Our target is a START domain-containing protein of the coenzyme Q-binding COQ10 family, with this sequence: MDWCRYRFRSVWDLTAPPDAVYAVLERVEEYPGWWRQVREVTSVDERTATTRLRSLVPYDLCVTARESRRDPAGLVLEAALSGDLEGWARWTLFGHRGGTRAVYEQAVEVRKPLMRRLAVPGRPVFRANHALMMSSGRRGLRRRLDEGSRTGRAVEERRFG

The minibinder we start from has 68 residues: QPPPVPKHIVRLLIILAKIMYQKLKKNLEDDDDDDDDDEELEEALEKFQKEFKITLKYAKKNGVFFYV

The site is mainly a helical stretch of the target, from Arg117 to Arg142, where arginines flank a largely nonpolar surface of prolines, valines, alanines and leucines. Beside it runs a strand carrying the target's Ser10, Val11 and Asp13. The binder covers this with two helices joined by an aspartate-rich loop.

All the structures here are models, and every verdict on binding is a prediction drawn from a modelled interface, not a measurement. We compare each design with the baseline, the best so far. Substitutions are always in the binder, and residues numbered above 100 are always the target's.

We begin with M20F and E40L, and the modelled interface deteriorates sharply. Met20, in the first helix, lay against Val125, Ala128, Asn129 and Leu132, while Glu40, in the second, hydrogen-bonded to the target's Ser10 and Val11. The variant has no reliable placement. A rigid ring may fit poorly at 20, and a leucine side chain cannot make hydrogen bonds, but either could be responsible.

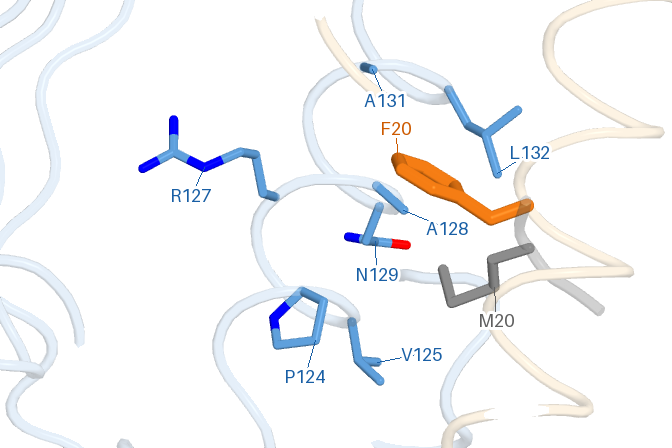
M20F overlaid on the earlier pose near Val125, Ala128 and Leu132, with the old side chain gray, the new one orange and target residues blue. Throughout, dashed lines are the polar contacts of just the one model drawn; the text follows the consensus of the predictions, so the two can differ.

Next come E51W and Y58M, and predicted affinity decreases steeply. In the second helix, Glu51 formed salt bridges with Arg123 and Arg127, and Tyr58 rested on Val120 and Pro121. We have removed a complementary charge and an aromatic ring together, and with no convincing pose we cannot separate their effects.

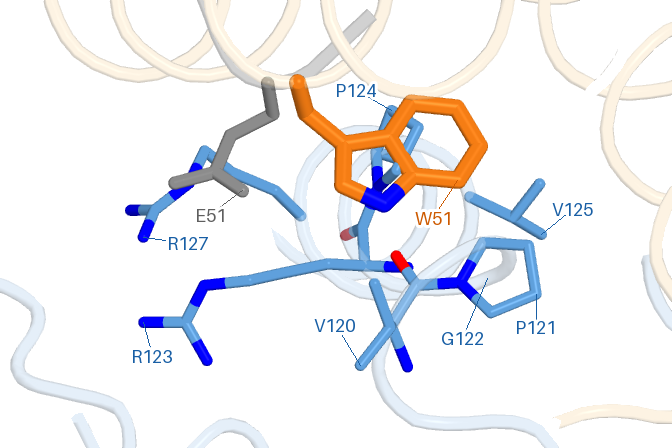
E51W overlaid on the earlier pose, with Arg123, Pro124 and Arg127.

F48Y, on its own, underperforms in silico. Phe48 sat on Pro124 and Ala128, whereas the tyrosine keeps no lasting contact with the target. The only addition is a hydroxyl, so I infer that this nonpolar patch has little room for it, or no partner to offer it.

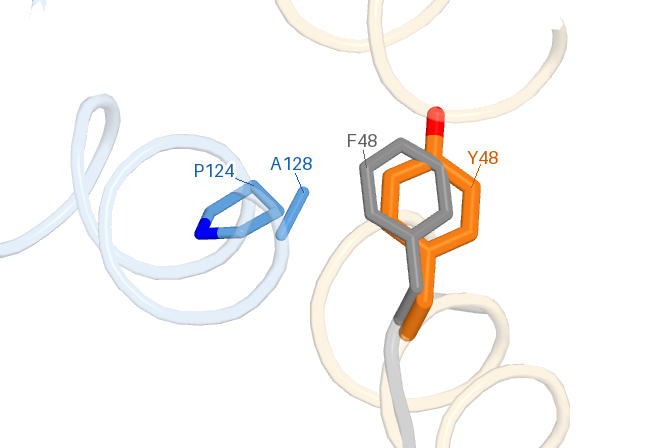
F48Y beside the target's Pro124 and Ala128.

Pair F48Y with E51G, and the design falls far below the baseline in silico, with no dependable pose. Since the tyrosine alone cost less, the glycine appears to add damage. It gives up the salt bridges to Arg123 and Arg127, and may also loosen the helix.

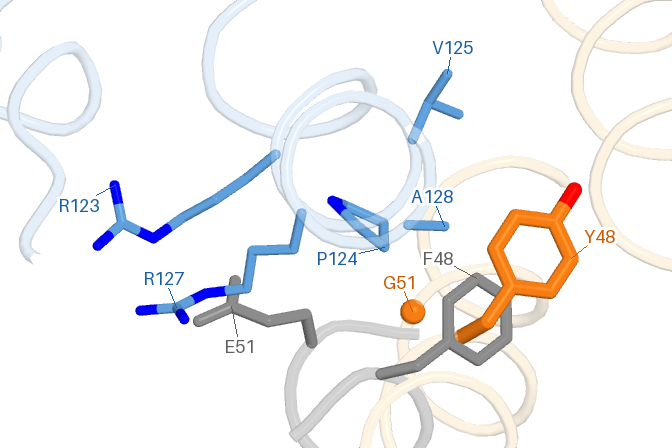
F48Y and E51G, with Arg123, Pro124, Arg127 and Ala128.

With V5Y and D37Q, predicted affinity decreases. Val5, in the N-terminal loop, touched Leu118 and Pro121; tyrosine keeps Leu118, leaves Pro121, and hydrogen-bonds to the backbone of Arg117. At 37, in the second helix, salt bridges to Arg138 and Arg142 give way to a hydrogen bond with Arg138. The new bonds bring no net benefit, though we cannot say which substitution is at fault.

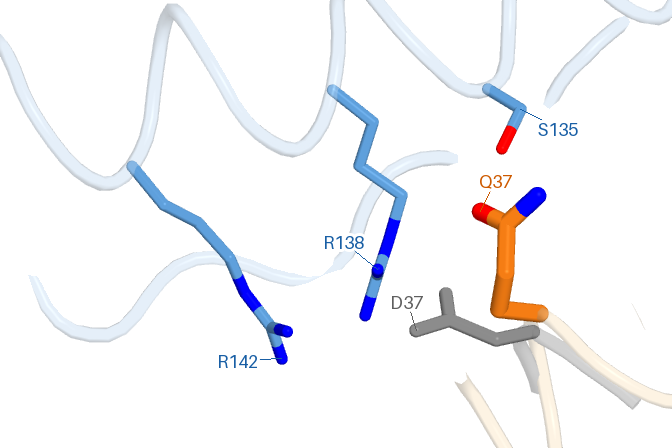
D37Q near Ser135, Arg138 and Arg142.

L24W sends predicted affinity far down. Leu24, in the first helix, nestled against Ala128, Ala131 and Leu132, and the tryptophan version finds no trustworthy position. Small alanines let a helix approach closely, and a large indole probably prevents that.

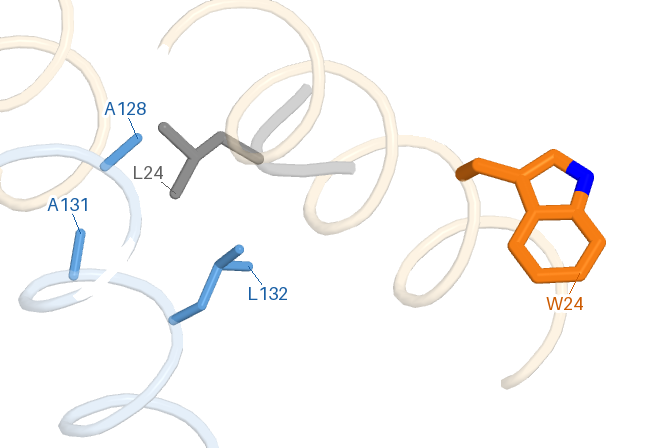
L24W overlaid on the earlier pose, facing Ala128, Ala131 and Leu132.

Now F52N, which underperforms badly in silico. Phe52 only grazed Pro124, yet with asparagine the complex no longer settles into a credible arrangement. That light contact hardly explains the loss; perhaps the ring supports the binder's own fold.

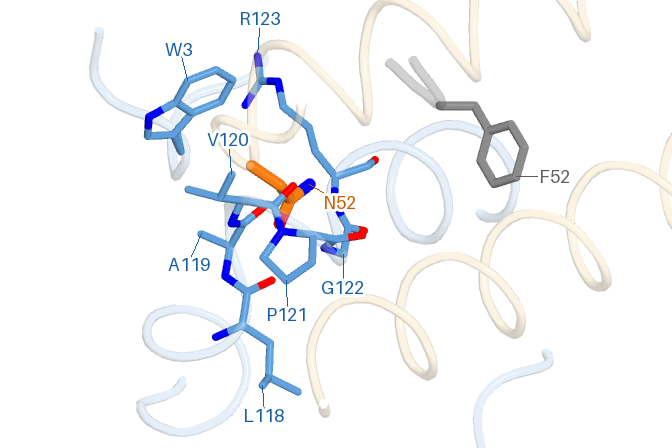
F52N overlaid on the earlier pose, near the target's Val120 through Arg123.

With D37L, the modelled interface improves. Leucine gives up the salt bridges to Arg138 and Arg142 but still leans on Arg138, and the binder's Asp34 is no longer close to the target's Asp13. Thinning a crowded run of negative charges may help, and leucine suits a helix better than aspartate does. This is our new baseline.

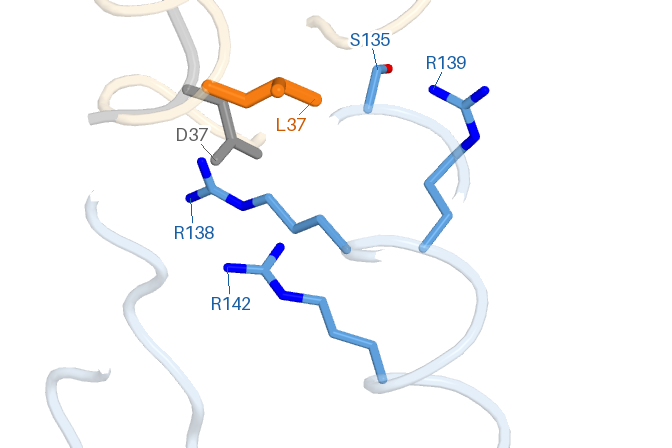
D37L with Ser135, Arg138, Arg139 and Arg142.

Onto it go L24F and L37K, and the modelled interface deteriorates severely. Phe24 retains Ala128 and Leu132 but loses Ala131, and Lys37 only brushes Arg138. Extra bulk at 24 echoes the tryptophan, while lysine brings positive charge toward an arginine, so both are plausible causes.

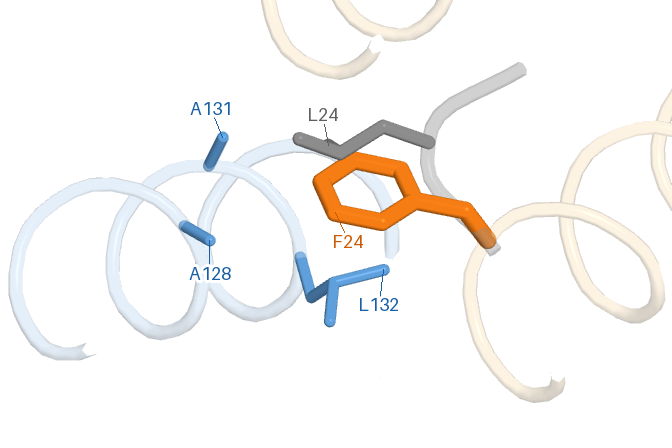
L24F against Ala128, Ala131 and Leu132.

The design with D36A and E40N outperforms the baseline in silico. Asp36 sat near the target's Asp13, and alanine removes that like-charge pairing. Asn40 stays against the target's Ser10, exchanging a hydrogen bond to it for one to the backbone of the target's Val11. Meanwhile, the binder's Asp31 and Asp33 pick up Arg138 and Arg142. Less acid beside the strand is a reasonable explanation, though the credit is shared. We carry both forward.

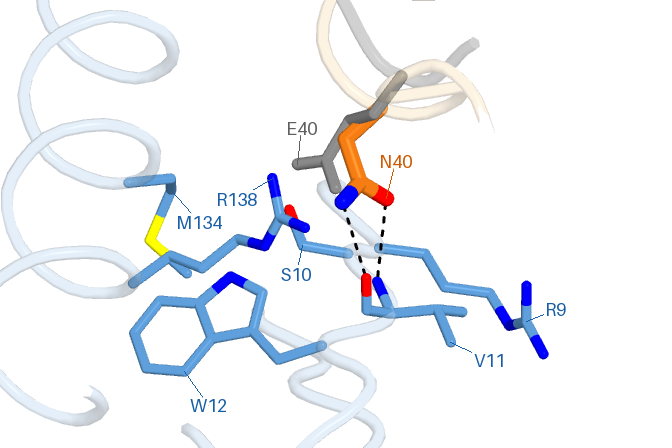
E40N beside the target's Ser10, Val11 and Trp12.

For D38E with N40L, predicted affinity decreases drastically, and the pose becomes uncertain. Asp38 had a salt bridge with Arg138, and Asn40 held the backbone of the target's Val11. Glutamate preserves the charge, whereas leucine abandons the hydrogen bonding. Leu40 has now appeared in two heavy losses, which makes it suspect, although never alone.

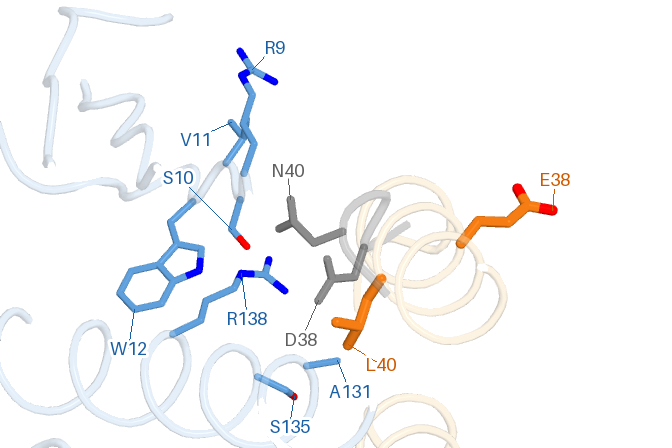
N40L and D38E overlaid on the earlier pose, with the target's Ser10, Val11 and Arg138.

T55A leaves predicted affinity essentially unchanged. Thr55, in the second helix, hydrogen-bonded to the backbone of Pro121. Alanine cannot, but it lies against Pro121 and Pro124, and the binder's N-terminal prolines gain contact with Arg117 and Leu118. The bond appears dispensable, but without a gain we keep threonine.

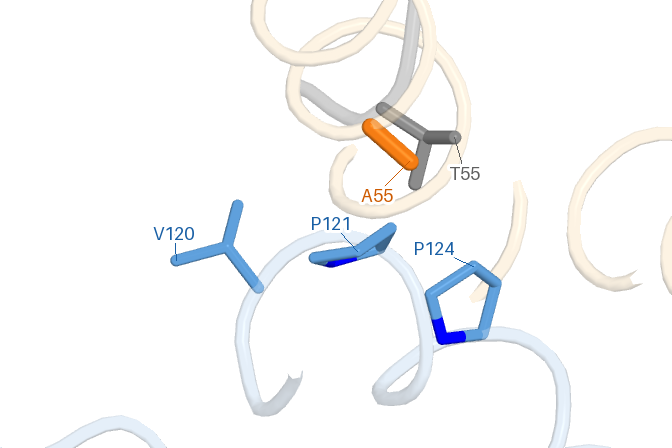
T55A beside Val120, Pro121 and Pro124.

With M20Q and E51D, the modelled interface holds level. Gln20 loses methionine's contact with the target's Leu56 but hydrogen-bonds to Asn129 and the Val125 backbone. Asp51, though shorter than glutamate, retains the salt bridges to Arg123 and Arg127. Both seem tolerated, and the baseline stands.

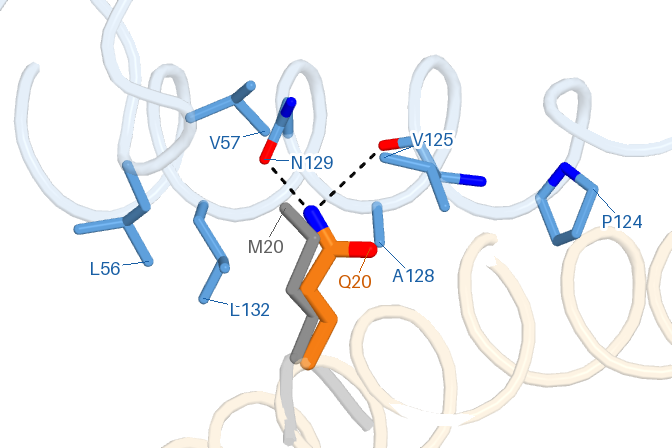
M20Q among the target's Leu56, Val125, Ala128 and Asn129.

D35Q with E51V underperforms by a wide margin in silico. Position 35 has no persistent target contact before or after. Valine at 51 loses Arg123, Pro124 and Arg127, and the binder adopts a different pose. That points toward the missing acid at 51, although the pairing leaves room for doubt.

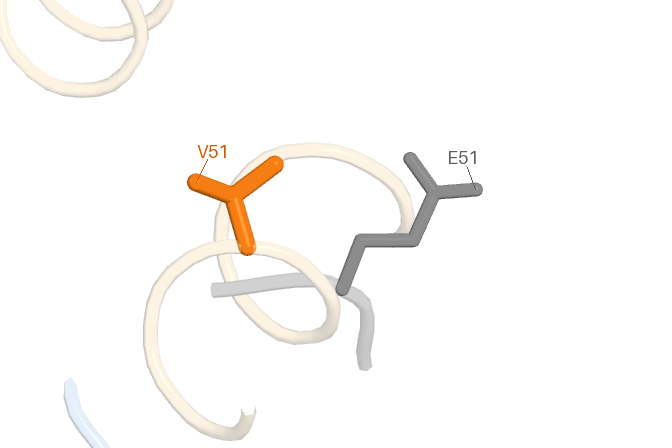
E51V with the old binder overlaid on the new pose, where no target residue is near enough to draw.

Combine M20Q with L37E, and predicted affinity increases. Gln20 again bonds to the Val125 backbone, and packs against Val125, Ala128 and Leu132. Leu37 had drifted out of steady contact in this baseline; glutamate hydrogen-bonds to Ser135 and lies along Arg138, perhaps helped by a longer reach than the original aspartate. M20Q brought no gain alongside E51D, which hints at Glu37, but neither is tested alone. Both enter the baseline.

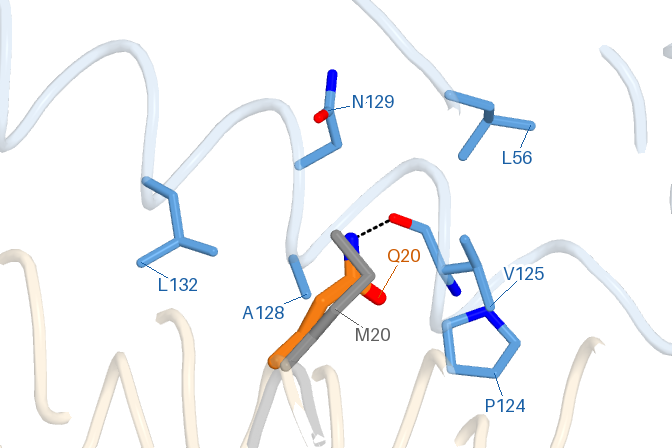
M20Q with Val125, Ala128, Asn129 and Leu132.

K47A and E51D together perform on a par with the baseline in silico. Alanine removes a positive charge near Arg127 while still touching it, and Asp51 again pairs with Arg123 and Arg127. Relieving that apparent repulsion yields no visible benefit here, so neither substitution is kept.

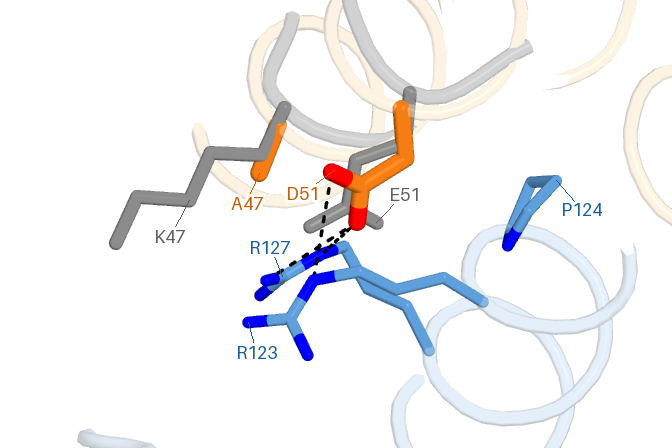
E51D and K47A facing Arg123, Pro124 and Arg127.

V5I makes no appreciable difference to predicted affinity. Isoleucine covers Leu118 and Pro121 just as valine did, so its extra carbon seems to find nothing new. Valine stays.

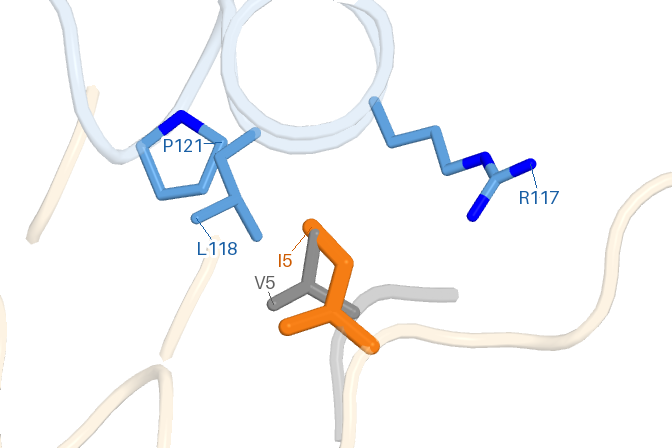
V5I near Arg117, Leu118 and Pro121.

With A44K, the modelled interface deteriorates greatly. Ala44, in the second helix, only skimmed Arg127 and Ala131. Lysine makes no stable contact, and the loss spreads: the binder's Val5 leaves Pro121, and its Leu13 leaves Gly122 and Val125. A long, positive side chain is probably too large for this spot, or unwelcome near Arg127.

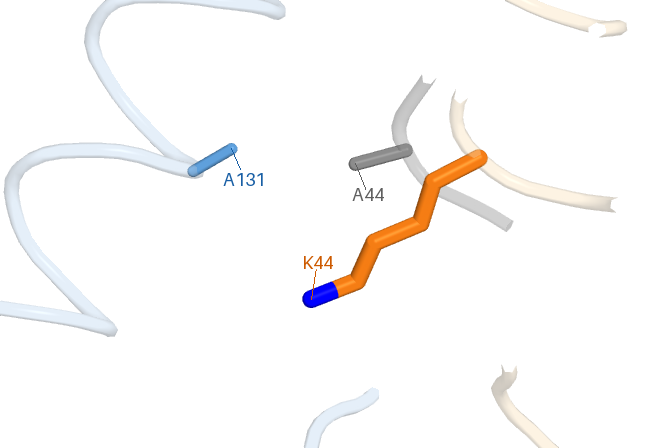
A44K beside the target's Ala131.

The best design overall therefore carries M20Q, D36A, D37E and E40N. It far outperforms the start in silico, and its interface is modelled with confidence. Here is its sequence: QPPPVPKHIVRLLIILAKIQYQKLKKNLEDDDDDDAEDENLEEALEKFQKEFKITLKYAKKNGVFFYV

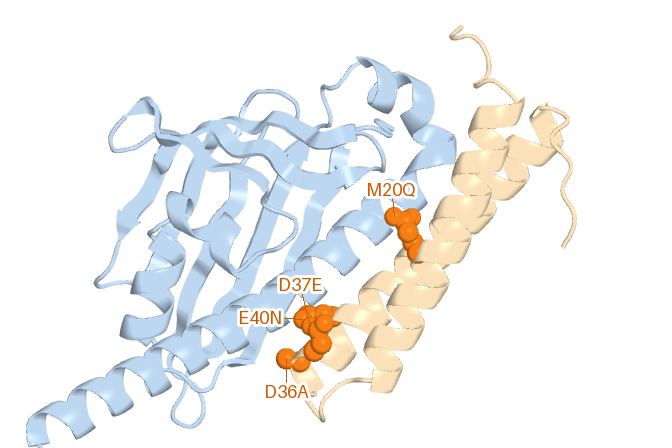
The whole final complex, with the target pale blue, the binder pale orange and side chains that differ from the start as orange spheres.

So what does this target want? The predictions favor a closely fitted nonpolar centre: Leu24 and Phe48 over the surface around Ala128, a small Ala44 nearby, and Phe52 retained despite its light contact. Val5, Ile9, Leu13 and Tyr58 cover the end around Leu118 and Pro121, with isoleucine equally acceptable at 5 and alanine tolerated at 55. At 20, they accept a flexible side chain, methionine or glutamine.

Around that centre, they favor carefully placed polar groups. Position 51 should offer glutamate or aspartate to Arg123 and Arg127, and the loop aspartates should face Arg138 and Arg142. Glutamate at 37 suits Ser135 and Arg138, though leucine also beat the original aspartate. Along the strand, the preferred pair is a neutral Ala36 and a hydrogen-bonding Asn40.

They argue against tryptophan at 24, tyrosine at 48, lysine at 44 and asparagine at 52. Less certainly, because these came in pairs, they discourage phenylalanine at 20 or 24, lysine at 37, leucine at 40, and any loss of the negative charge at 51.